This site poses a problem of mixed chemistry. On the target, the basic residue Lys17 sits beside the aromatic Tyr18 and the acidic Asp19, while Pro21, Glu24 and Trp28 lie nearby and Asp66 and Asp68 add more negative charge. A binder must offer greasy surface to the rings and proline, opposite charge to the lysine and aspartates, and a close fit between them. The target is an XRE family transcriptional regulator from Priestia, a family known for helix-turn-helix DNA binding.

Target sequence: MLWQEKAKTKLGKFLHKYDIPQSELHKWTNKYVSQTMISRMCVEKEYTPTTDKVNAILKALRKYVDNDVTYEDFWM

The binder is an antibody Fv, with a heavy and a light chain. Residues are numbered sequentially along each chain, not by an antibody scheme.

Starting design: VH: EVQLQQSGAELVKPGASVKLSCKASGYTYTFNPIHWVKQRPGQGLEWIGLIGMYSGFTYYNEKFKTRATLTVDKSSSTAYMQLSSLTSEDSAVYYCARFIATRKSDIYDVWGTGTTVTVSS VL: QIVLTQSPALMAASPGEKVTITCSVSSSVSTRNLHWYQQKSETSPKPWIYGTSNLASGVPIRFSGSGSGTSYSLTISSLEAEDAATYYCQQTYQDPFTFGGGTKLEIK

Folding the sequences together gives this model.
């Protein structure tokens, strides 16, 4: 992806590709995943979020963007 | 119903600049970038770049990045493309298009009507 | 960048004939990121087939799409006069997003 200079991870690139604000993703998780944590998920390739945070992100993206996203789309 | 209304035809001289507009209407719950596409007469489609209507994030095809500038006015839901140092090769129809995610894919689901730019010496 | 090569560039066919248009991709792309647009004279392109095989809203069922990897096609099972148009394939797999050169389909 040509915009990877500003979004280092697959999740970050996905949010940029579809213009999804990190603040909206935070709200979509009912604020369960903090904006700081989402920012780290988008820019830190070595950040390993806990399983419950990963599941909350996937649930939010499936509901509002793409019902078929998987763990492997973002963390493999 | 989402519509993209583009500004009217432009007749300009070589070396000048032009600023094209793309006004989005009918939005309800979308966070979608606007892409810009060039079509020269009798030729195919060429991607210029994108701008996030919410984020303002821009990205350009390298071919255009020194001469094209994408901006957005969030209050009017209008995207702009400025193209500078115009030559006859810039004579084309310029489209804006909304890029969305679908269940298993993505797509340009709504296209503007196009703006014809004519560069004449 | 990924180059899409359409074949043929121009064709003519009679009503009722089966028509197949091909799109060859210079490196493998995901089927979810290969799309087709229809453009008629003096109008904007319209989404036609997305994700290789999914018909856009309002597209007649005589249209179908298939393919994988580097080879994709659009097929019209029985050509109708209203199908005269230019068809473009597009990939959204890798930036820059690129289009094929188009296939102009005319009615004999």
């Amino acid at each position: 992806m040509l915009w990877q200079e500003k979004a280092k991870t697959k999740l970050g690139k996905f949010l940029h590709k579809y213009d999804i604000p990190q603040s909206e993703l935070h709200k979509w998780t009912n604020k369960y995943v903090s904006q700081t944590m989402i920012s780290r998920m988008c820019v830190e390739k070595e950040y390993t979020p806990t399983t419950d945070k990963v599941n909350a992100i996937l649930k939010a993206l499936r509901k509002y963007v793409d019902n078929d996203v998987t763990y492997e789309d973002f963390w493999m | 119903e989402v519509q993209l209304q583009q500004s009217g035809a432009e007749l300009v001289k070589p070396g000048a600049s032009v600023k094209l507009s793309c006004k989005a209407s009918g939005y309800t719950y979308t966070f979608n970038p606007i892409h810009w596409v060039k079509q020269r007469p009798g030729q195919g489609l060429e991607w210029i770049g994108l701008i996030g209507m919410y984020s303002g994030f821009t990205y350009y095809n390298e071919k255009f990045k020194t001469r094209a500038t994408l901006t957005v006015d969030k209050s009017s839901s209008t995207a702009y493309m400025q193209l500078s140092s115009l030559t006859s090769e810039d004579s084309a129809v310029y489209y804006c298009a909304r890029f969305i995610a679908t269940r298993k894919s993505d797509i340009y689901d709504v296209w503007g009507t196009g703006t014809t730019v004519t560069v004449s010496s | 960048q990924i180059v899409l090569t359409q074949s043929p560039a121009l064709m003519a066919a009679s009503p009722g004939e089966k028509v197949t248009i091909t799109c060859s991709v210079s490196s493998s792309v995901s089927t979810r990121n290969l799309h087709w647009y229809q453009q008629k004279s003096e109008t904007s392109p319209k989404p036609w087939i997305y994700g290789t095989s999914n018909l856009a809203s309002g597209v007649p069922i005589r249209f179908s799409g298939s393919g994988s990897g580097t080879s994709y096609s659009l097929t019209i099972s029985s050509l109708e006069a209203e199908d005269a148009a230019t068809y473009y394939c597009q990939q959204t797999y890798q930036d820059p997003f690129t289009f094929g050169g188009g296939t102009k389909l005319e009615i004999k």

Nothing here has been measured at the bench: the structures and the effects on binding are all computational predictions. Each variant is compared with the working design, the best one so far.

## Heavy-chain D106L

Problem: Does the D106L variant retain less affinity for the target than the working design?

Solution: Yes, it is predicted to retain less, a plain loss, so the working design stays as it is. Heavy Asp106, in CDR-H3, forms a salt bridge with target Lys17 and both hydrogen-bonds to and packs against target Tyr18. The model gives no reliable placement for Leu106. Leucine carries no charge to pair with the lysine, which probably contributes.

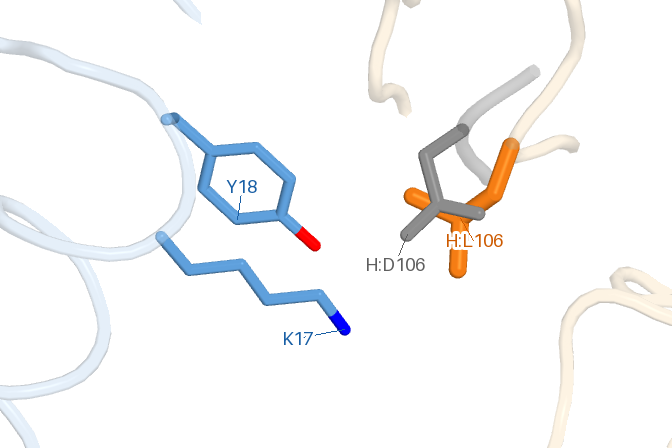
Heavy-chain D106L near target Lys17 and Tyr18, with the old side chain gray, the new one orange and the target's residues blue. In every panel, a dashed line is a polar contact in that particular model; the text goes by what most predictions agree on, which may be fewer bonds.

## Heavy-chain F57V

Problem: For the F57V variant, indicate the direction of any change in binding to the target.

Solution: Upward: predicted binding improves by a large margin, and F57V joins the working design. Heavy Phe57, in CDR-H2, packs on target Lys6 and His16; Val57 keeps only His16. The binder also shifts, and heavy Arg103 now hydrogen-bonds to the backbone of target Arg62, packs on Lys63 and pairs backbone to backbone with Asn67. The smaller valine may permit this shift, though the contacts don't prove it.

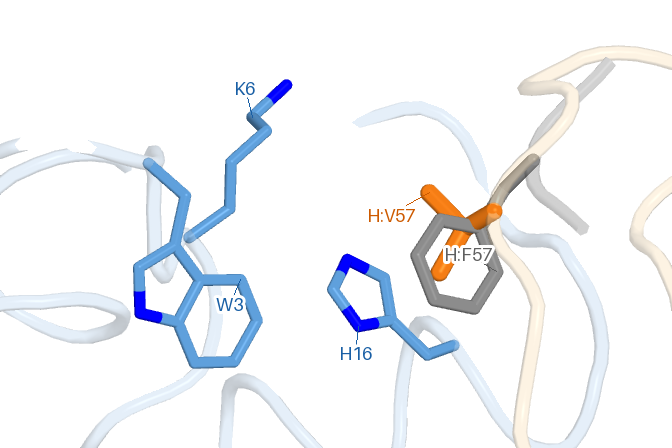
Heavy-chain F57V near target Trp3, Lys6 and His16.

## Heavy-chain F31R

Problem: What happens to binding of the target when the binder carries F31R?

Solution: Binding probably deteriorates, and by a lot; the mutation is not kept. Heavy Phe31, in CDR-H1, packs on target Pro21 and Glu24. Arg31 makes only glancing contact with Tyr18, Asp19 and Trp28, and heavy Arg103 loses its contacts with Arg62 and Lys63. A likely factor is the swap of a greasy ring for a charged chain that finds no firm partner.

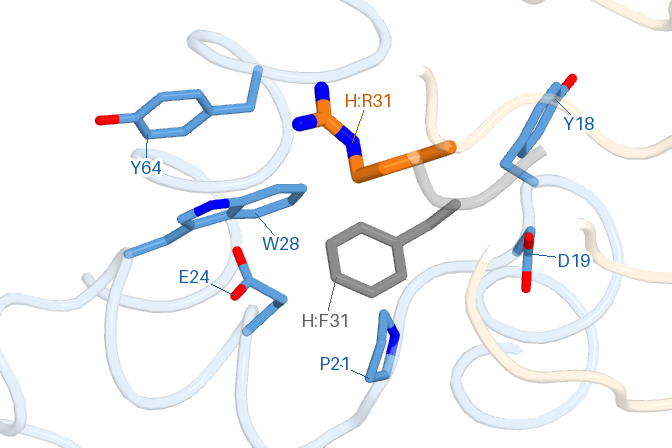
Heavy-chain F31R near target Tyr18, Asp19, Pro21, Glu24, Trp28 and Tyr64.

## Heavy-chain S55K

Problem: Determine whether binding rises after S55K.

Solution: No, it is predicted to fall far, so the working design is unchanged. Heavy Ser55, in CDR-H2, hydrogen-bonds to target Asp19 through its backbone and again through its side chain. Lys55 has no trustworthy modelled position. Its charge might seem suited to an aspartate, but its length is probably a poor fit where a small serine sits.

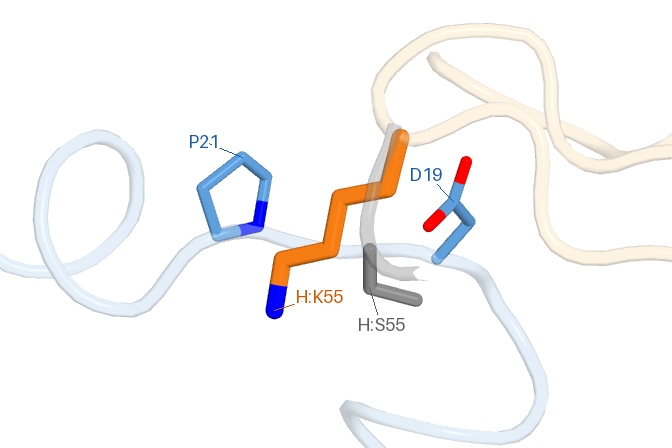
Heavy-chain S55K near target Asp19 and Pro21.

## Heavy-chain F99L

Problem: Does F99L make the binder–target association less stable?

Solution: Yes, the association is predicted to become much less stable, and the mutation is dropped. Heavy Phe99, in CDR-H3, packs on target Lys17 and Tyr18. The model can't place Leu99 dependably. Leucine is greasy too, but it lacks the flat aromatic ring, which may be what this spot needs.

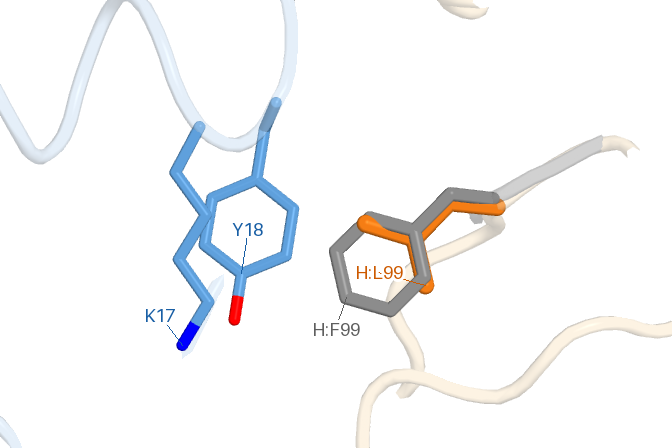
Heavy-chain F99L, laid onto the earlier design's pose, near target Lys17 and Tyr18.

## Heavy-chain D106P

Problem: Does the D106P variant represent an improvement in binding to the target?

Solution: No, it is a large predicted regression, and Asp106 stays. Pro106 still packs on target Tyr18 but loses the salt bridge with Lys17. The binder shifts: light Asp95 takes up a salt bridge with Lys17 and light Arg32 packs on Asp68, while heavy Phe99 leaves Lys17 and heavy Arg103 leaves Arg62 and Lys63. As with leucine here, the lost charge at 106 is a probable factor.

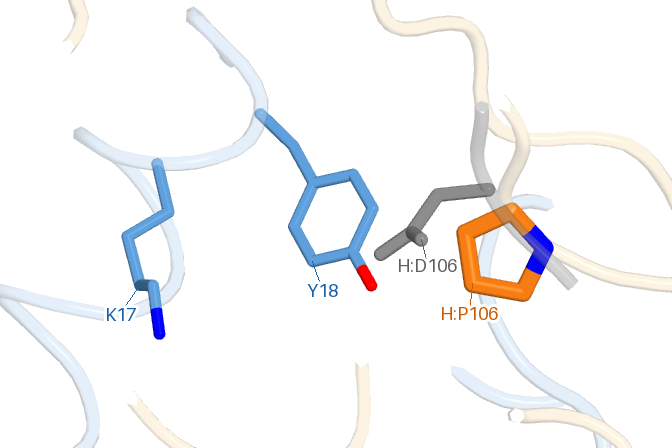
Heavy-chain D106P near target Lys17 and Tyr18.

## Heavy-chain S55G

Problem: Does the S55G variant hold less affinity for the target than the working design?

Solution: Yes, far less by prediction, so Ser55 remains. Serine's two hydrogen bonds to target Asp19 are the contacts at stake, and Gly55 gets no dependable placement. Glycine has no hydroxyl, so it can't supply the side-chain hydrogen bond, a likely part of the loss.

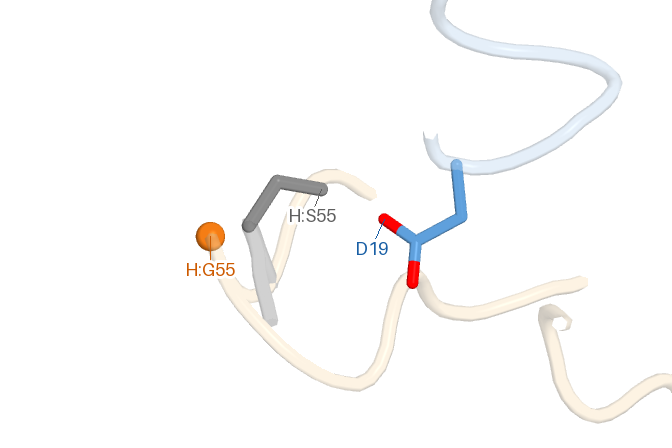
Heavy-chain S55G near target Asp19.

## Heavy-chain T102K

Problem: In which direction, if any, does T102K move binding to the target?

Solution: Upward: binding is predicted to improve plainly, and T102K is carried forward. Heavy Thr102, in CDR-H3, only grazes target Val65 and Asp66, and Lys102 only grazes Asp66. More changes around it as the binder shifts. Heavy Arg103 gains a backbone hydrogen bond to Asp66 and a salt bridge with Asp68, and heavy Ala101 packs on Phe14; Val57 lets go of His16, and Arg103 of Arg62 and Lys63. An added positive charge near acidic residues plausibly helps.

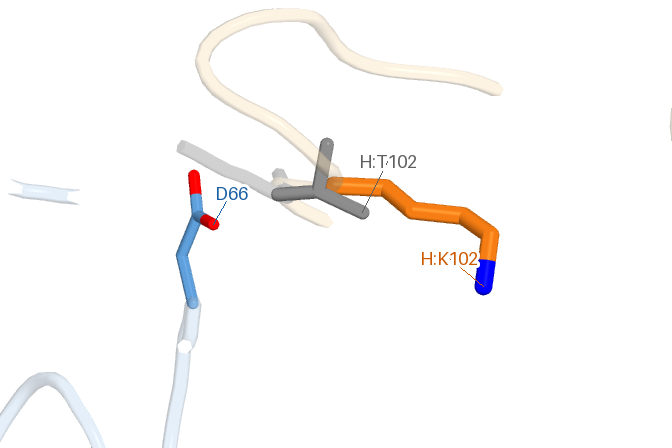
Heavy-chain T102K near target Asp66, with the old binder laid onto the new pose.

## Heavy-chain G52K

Problem: What becomes of target binding when the binder carries G52K?

Solution: Binding probably deteriorates sharply, and the mutation is not kept. Heavy Gly52, in CDR-H2, only brushes target Asp19. Lys52 has no modelled position worth trusting. A long side chain in place of none probably crowds this close-fitting stretch.

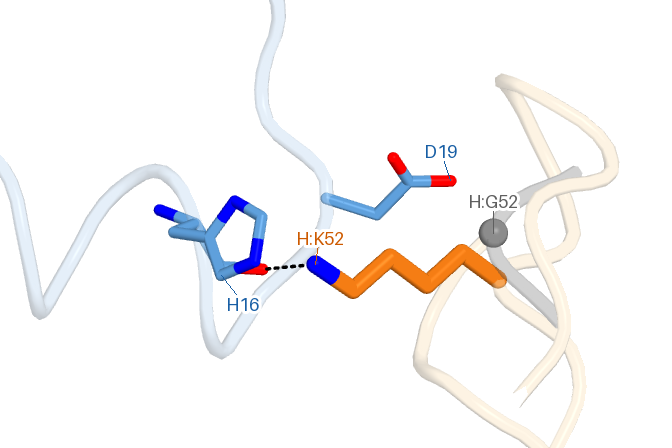
Heavy-chain G52K near target His16 and Asp19.

## Heavy-chain Y29S

Problem: Determine whether binding rises after Y29S.

Solution: No, it is predicted to fall plainly, and Tyr29 stays. Neither heavy Tyr29, in CDR-H1, nor Ser29 holds a steady contact with the target. The losses lie elsewhere: heavy Trp47 leaves target Leu2, heavy Ser55 loses its backbone hydrogen bond to Asp19, and heavy Lys104 loses a salt bridge with Asp73. Why a change at 29 should do this, the contacts don't show.

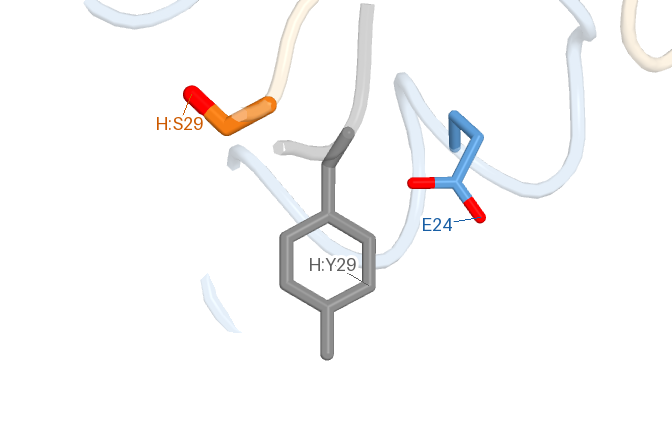
Heavy-chain Y29S near target Glu24.

## Heavy-chain V57Y

Problem: Does V57Y make the binder–target association less stable?

Solution: No, the association is predicted to become plainly more stable, and V57Y enters the working design. Val57 has no steady target contact in the present pose, whereas Tyr57 packs on target Trp3 and His16. Heavy Thr30 also gains Trp28 and heavy Ala101 gains Asp66, while heavy Trp47 and light Asp95 leave Leu2. A large aromatic side chain probably suits these two ring-bearing residues.

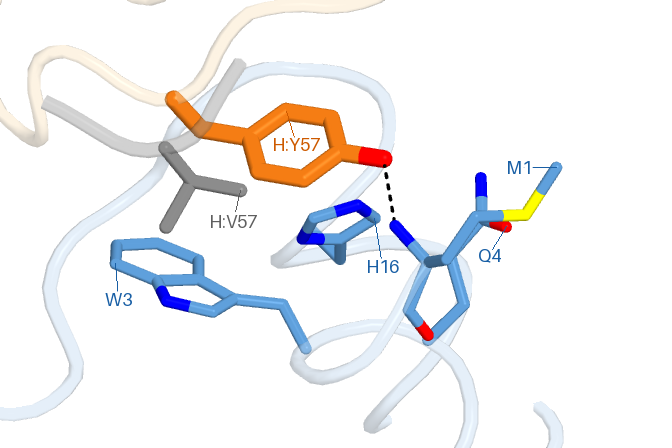
Heavy-chain V57Y near target Met1, Trp3, Gln4 and His16.

## Heavy-chain K104H

Problem: Is the K104H variant an improvement in binding to the target?

Solution: No, it is a plain predicted regression, and Lys104 stays. Heavy Lys104, in CDR-H3, has a backbone hydrogen bond to target Asp66, a hydrogen bond to Thr70, a salt bridge with Asp73 and packing on Asp68 and Asp73. His104 keeps the Asp66 bond and the Asp68 packing, and hydrogen-bonds to Asp73 and to the backbone of Asp68, but the salt bridge is gone. Histidine is mostly uncharged at neutral pH, so it probably answers these acids less well.

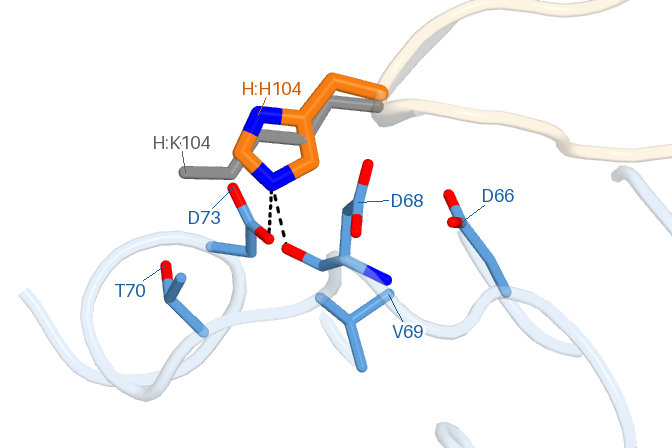
Heavy-chain K104H near target Asp66, Asp68, Val69, Thr70 and Asp73.

## Heavy-chain K102N

Problem: Does the K102N variant keep less affinity for the target than the working design?

Solution: Yes, plainly less by prediction, so Lys102 remains. Asn102 grazes target Tyr64, Val65 and Asp66, yet the binder shifts: heavy Tyr29 leaves Tyr64, Thr30 leaves Trp28 and Ala101 leaves Phe14. Phe31 gains Pro21, and Arg103 gains Lys63 and Asn67. Asparagine is polar but neutral, so losing the positive charge near Asp66 may matter.

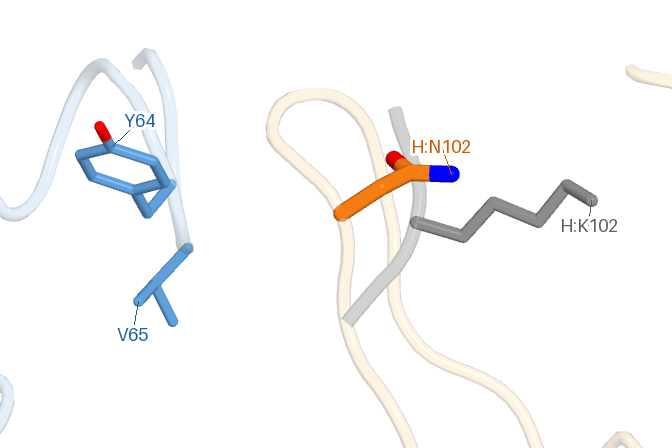
Heavy-chain K102N near target Tyr64 and Val65, with the old binder laid onto the new pose.

## Heavy-chain Y29S on the present working design

Problem: With Tyr57 and Lys102 now in place, which way does Y29S move binding to the target?

Solution: Downward: binding is predicted to deteriorate greatly, and Tyr29 stays. Here Tyr29 packs on target Tyr64, and Ser29 holds nothing steadily. The binder shifts, costing heavy Thr30 its contact with Trp28, Ala101 its contact with Phe14 and Arg103 its backbone hydrogen bond to Asp66. New contacts from heavy Phe31 to Glu24 and from light Thr92 and Asp95 to Lys17 and Trp3 don't make up for it. Serine is probably too small to replace the ring.

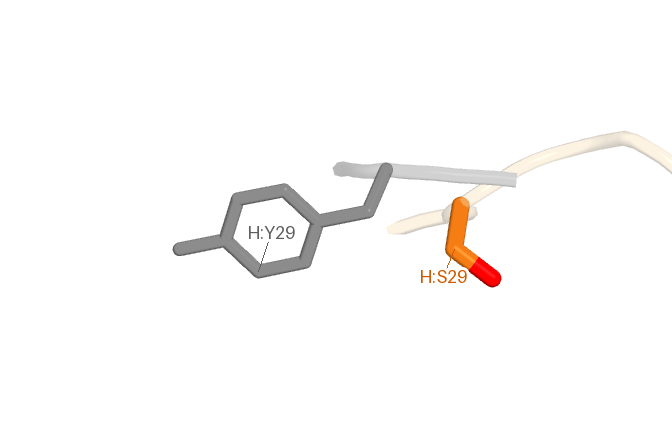
Heavy-chain Y29S, with the old binder laid onto the new pose and no target residue close enough to be drawn.

## Heavy-chain F99V

Problem: What happens to binding of the target when the binder carries F99V?

Solution: Binding probably deteriorates, a plain loss, and Phe99 is kept. Phe99 packs on target Lys17 and Tyr18; Val99 merely skims Tyr18. Heavy Tyr57 gains hydrogen bonds to the backbones of His16 and Lys17, but Thr30, Ala101 and Asp106 lose packing on Trp28, Phe14 and Tyr18. Like leucine, valine has no aromatic ring to offer here, a likely reason.

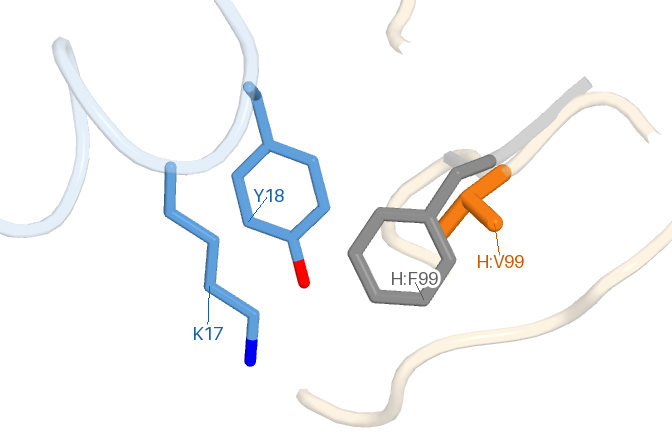
Heavy-chain F99V near target Lys17 and Tyr18.

## Heavy-chain S55N

Problem: Determine whether binding goes up after S55N.

Solution: No, it is predicted to fall far, and Ser55 stays. Asn55 keeps both hydrogen bonds to target Asp19, and heavy Phe31 even gains Pro21 and Glu24; the only listed loss is heavy Thr30's packing on Trp28. These contacts don't explain so large a drop. Asparagine's extra bulk is one possibility.

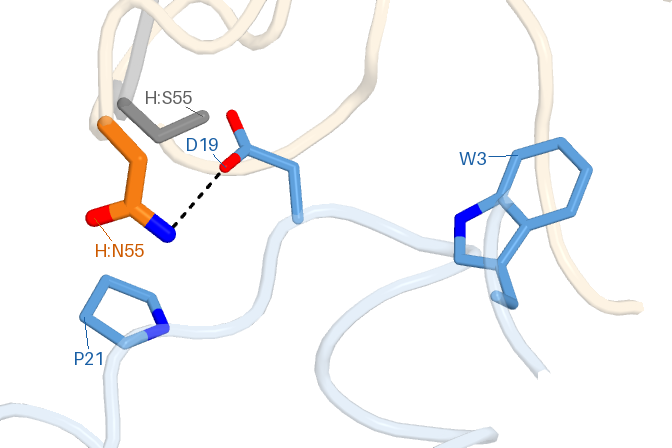
Heavy-chain S55N near target Trp3, Asp19 and Pro21.

## What this target wants

The best design overall is the working design as it now stands: the starting antibody with heavy-chain F57Y, reached by way of valine, and T102K. It is predicted to bind far better than the start.

Final design: VH: EVQLQQSGAELVKPGASVKLSCKASGYTYTFNPIHWVKQRPGQGLEWIGLIGMYSGYTYYNEKFKTRATLTVDKSSSTAYMQLSSLTSEDSAVYYCARFIAKRKSDIYDVWGTGTTVTVSS VL: QIVLTQSPALMAASPGEKVTITCSVSSSVSTRNLHWYQQKSETSPKPWIYGTSNLASGVPIRFSGSGSGTSYSLTISSLEAEDAATYYCQQTYQDPFTFGGGTKLEIK

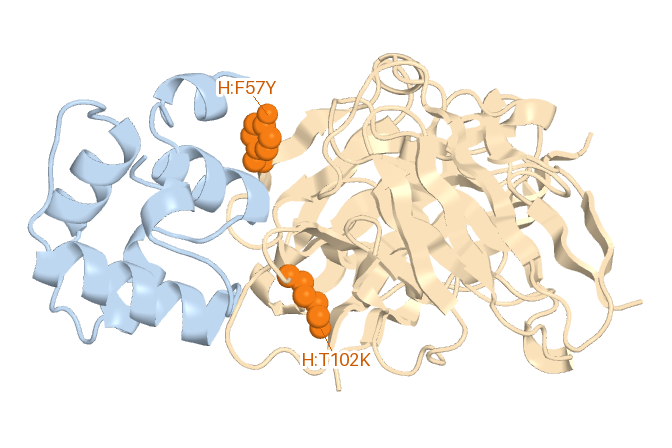
The whole final complex, with the target pale blue, the binder pale orange and the side chains that differ from the start shown as orange spheres.

The predictions favor a binder whose heavy chain does most of the work. At 99 they favor phenylalanine against target Lys17 and Tyr18, since leucine and valine both lose. At 106 they favor an acid facing Lys17; neither leucine nor proline serves.

Near target Asp66, Asp68 and Asp73 they favor positive charge: lysine at 102 over threonine or asparagine, and lysine at 104 over histidine. The contacts of Lys102 itself are slight, so its benefit is less well explained.

In CDR-H2 they favor serine at 55, next to Asp19. Lysine, glycine and asparagine all fall far, and asparagine shows that keeping the hydrogen bonds is not enough. Glycine at 52 is best left without a bulky side chain. Position 57 depends on the pose: valine beats phenylalanine at first, then tyrosine beats valine once the binder has shifted, so size alone is no guide.

In CDR-H1 they favor keeping the aromatic residues, tyrosine at 29 and phenylalanine at 31. Serine at 29 loses twice, though only the second case shows a direct contact being lost, and arginine at 31 fares badly. Above all, avoid trading away a ring, a paired charge or a small, close-fitting residue in the heavy-chain loops.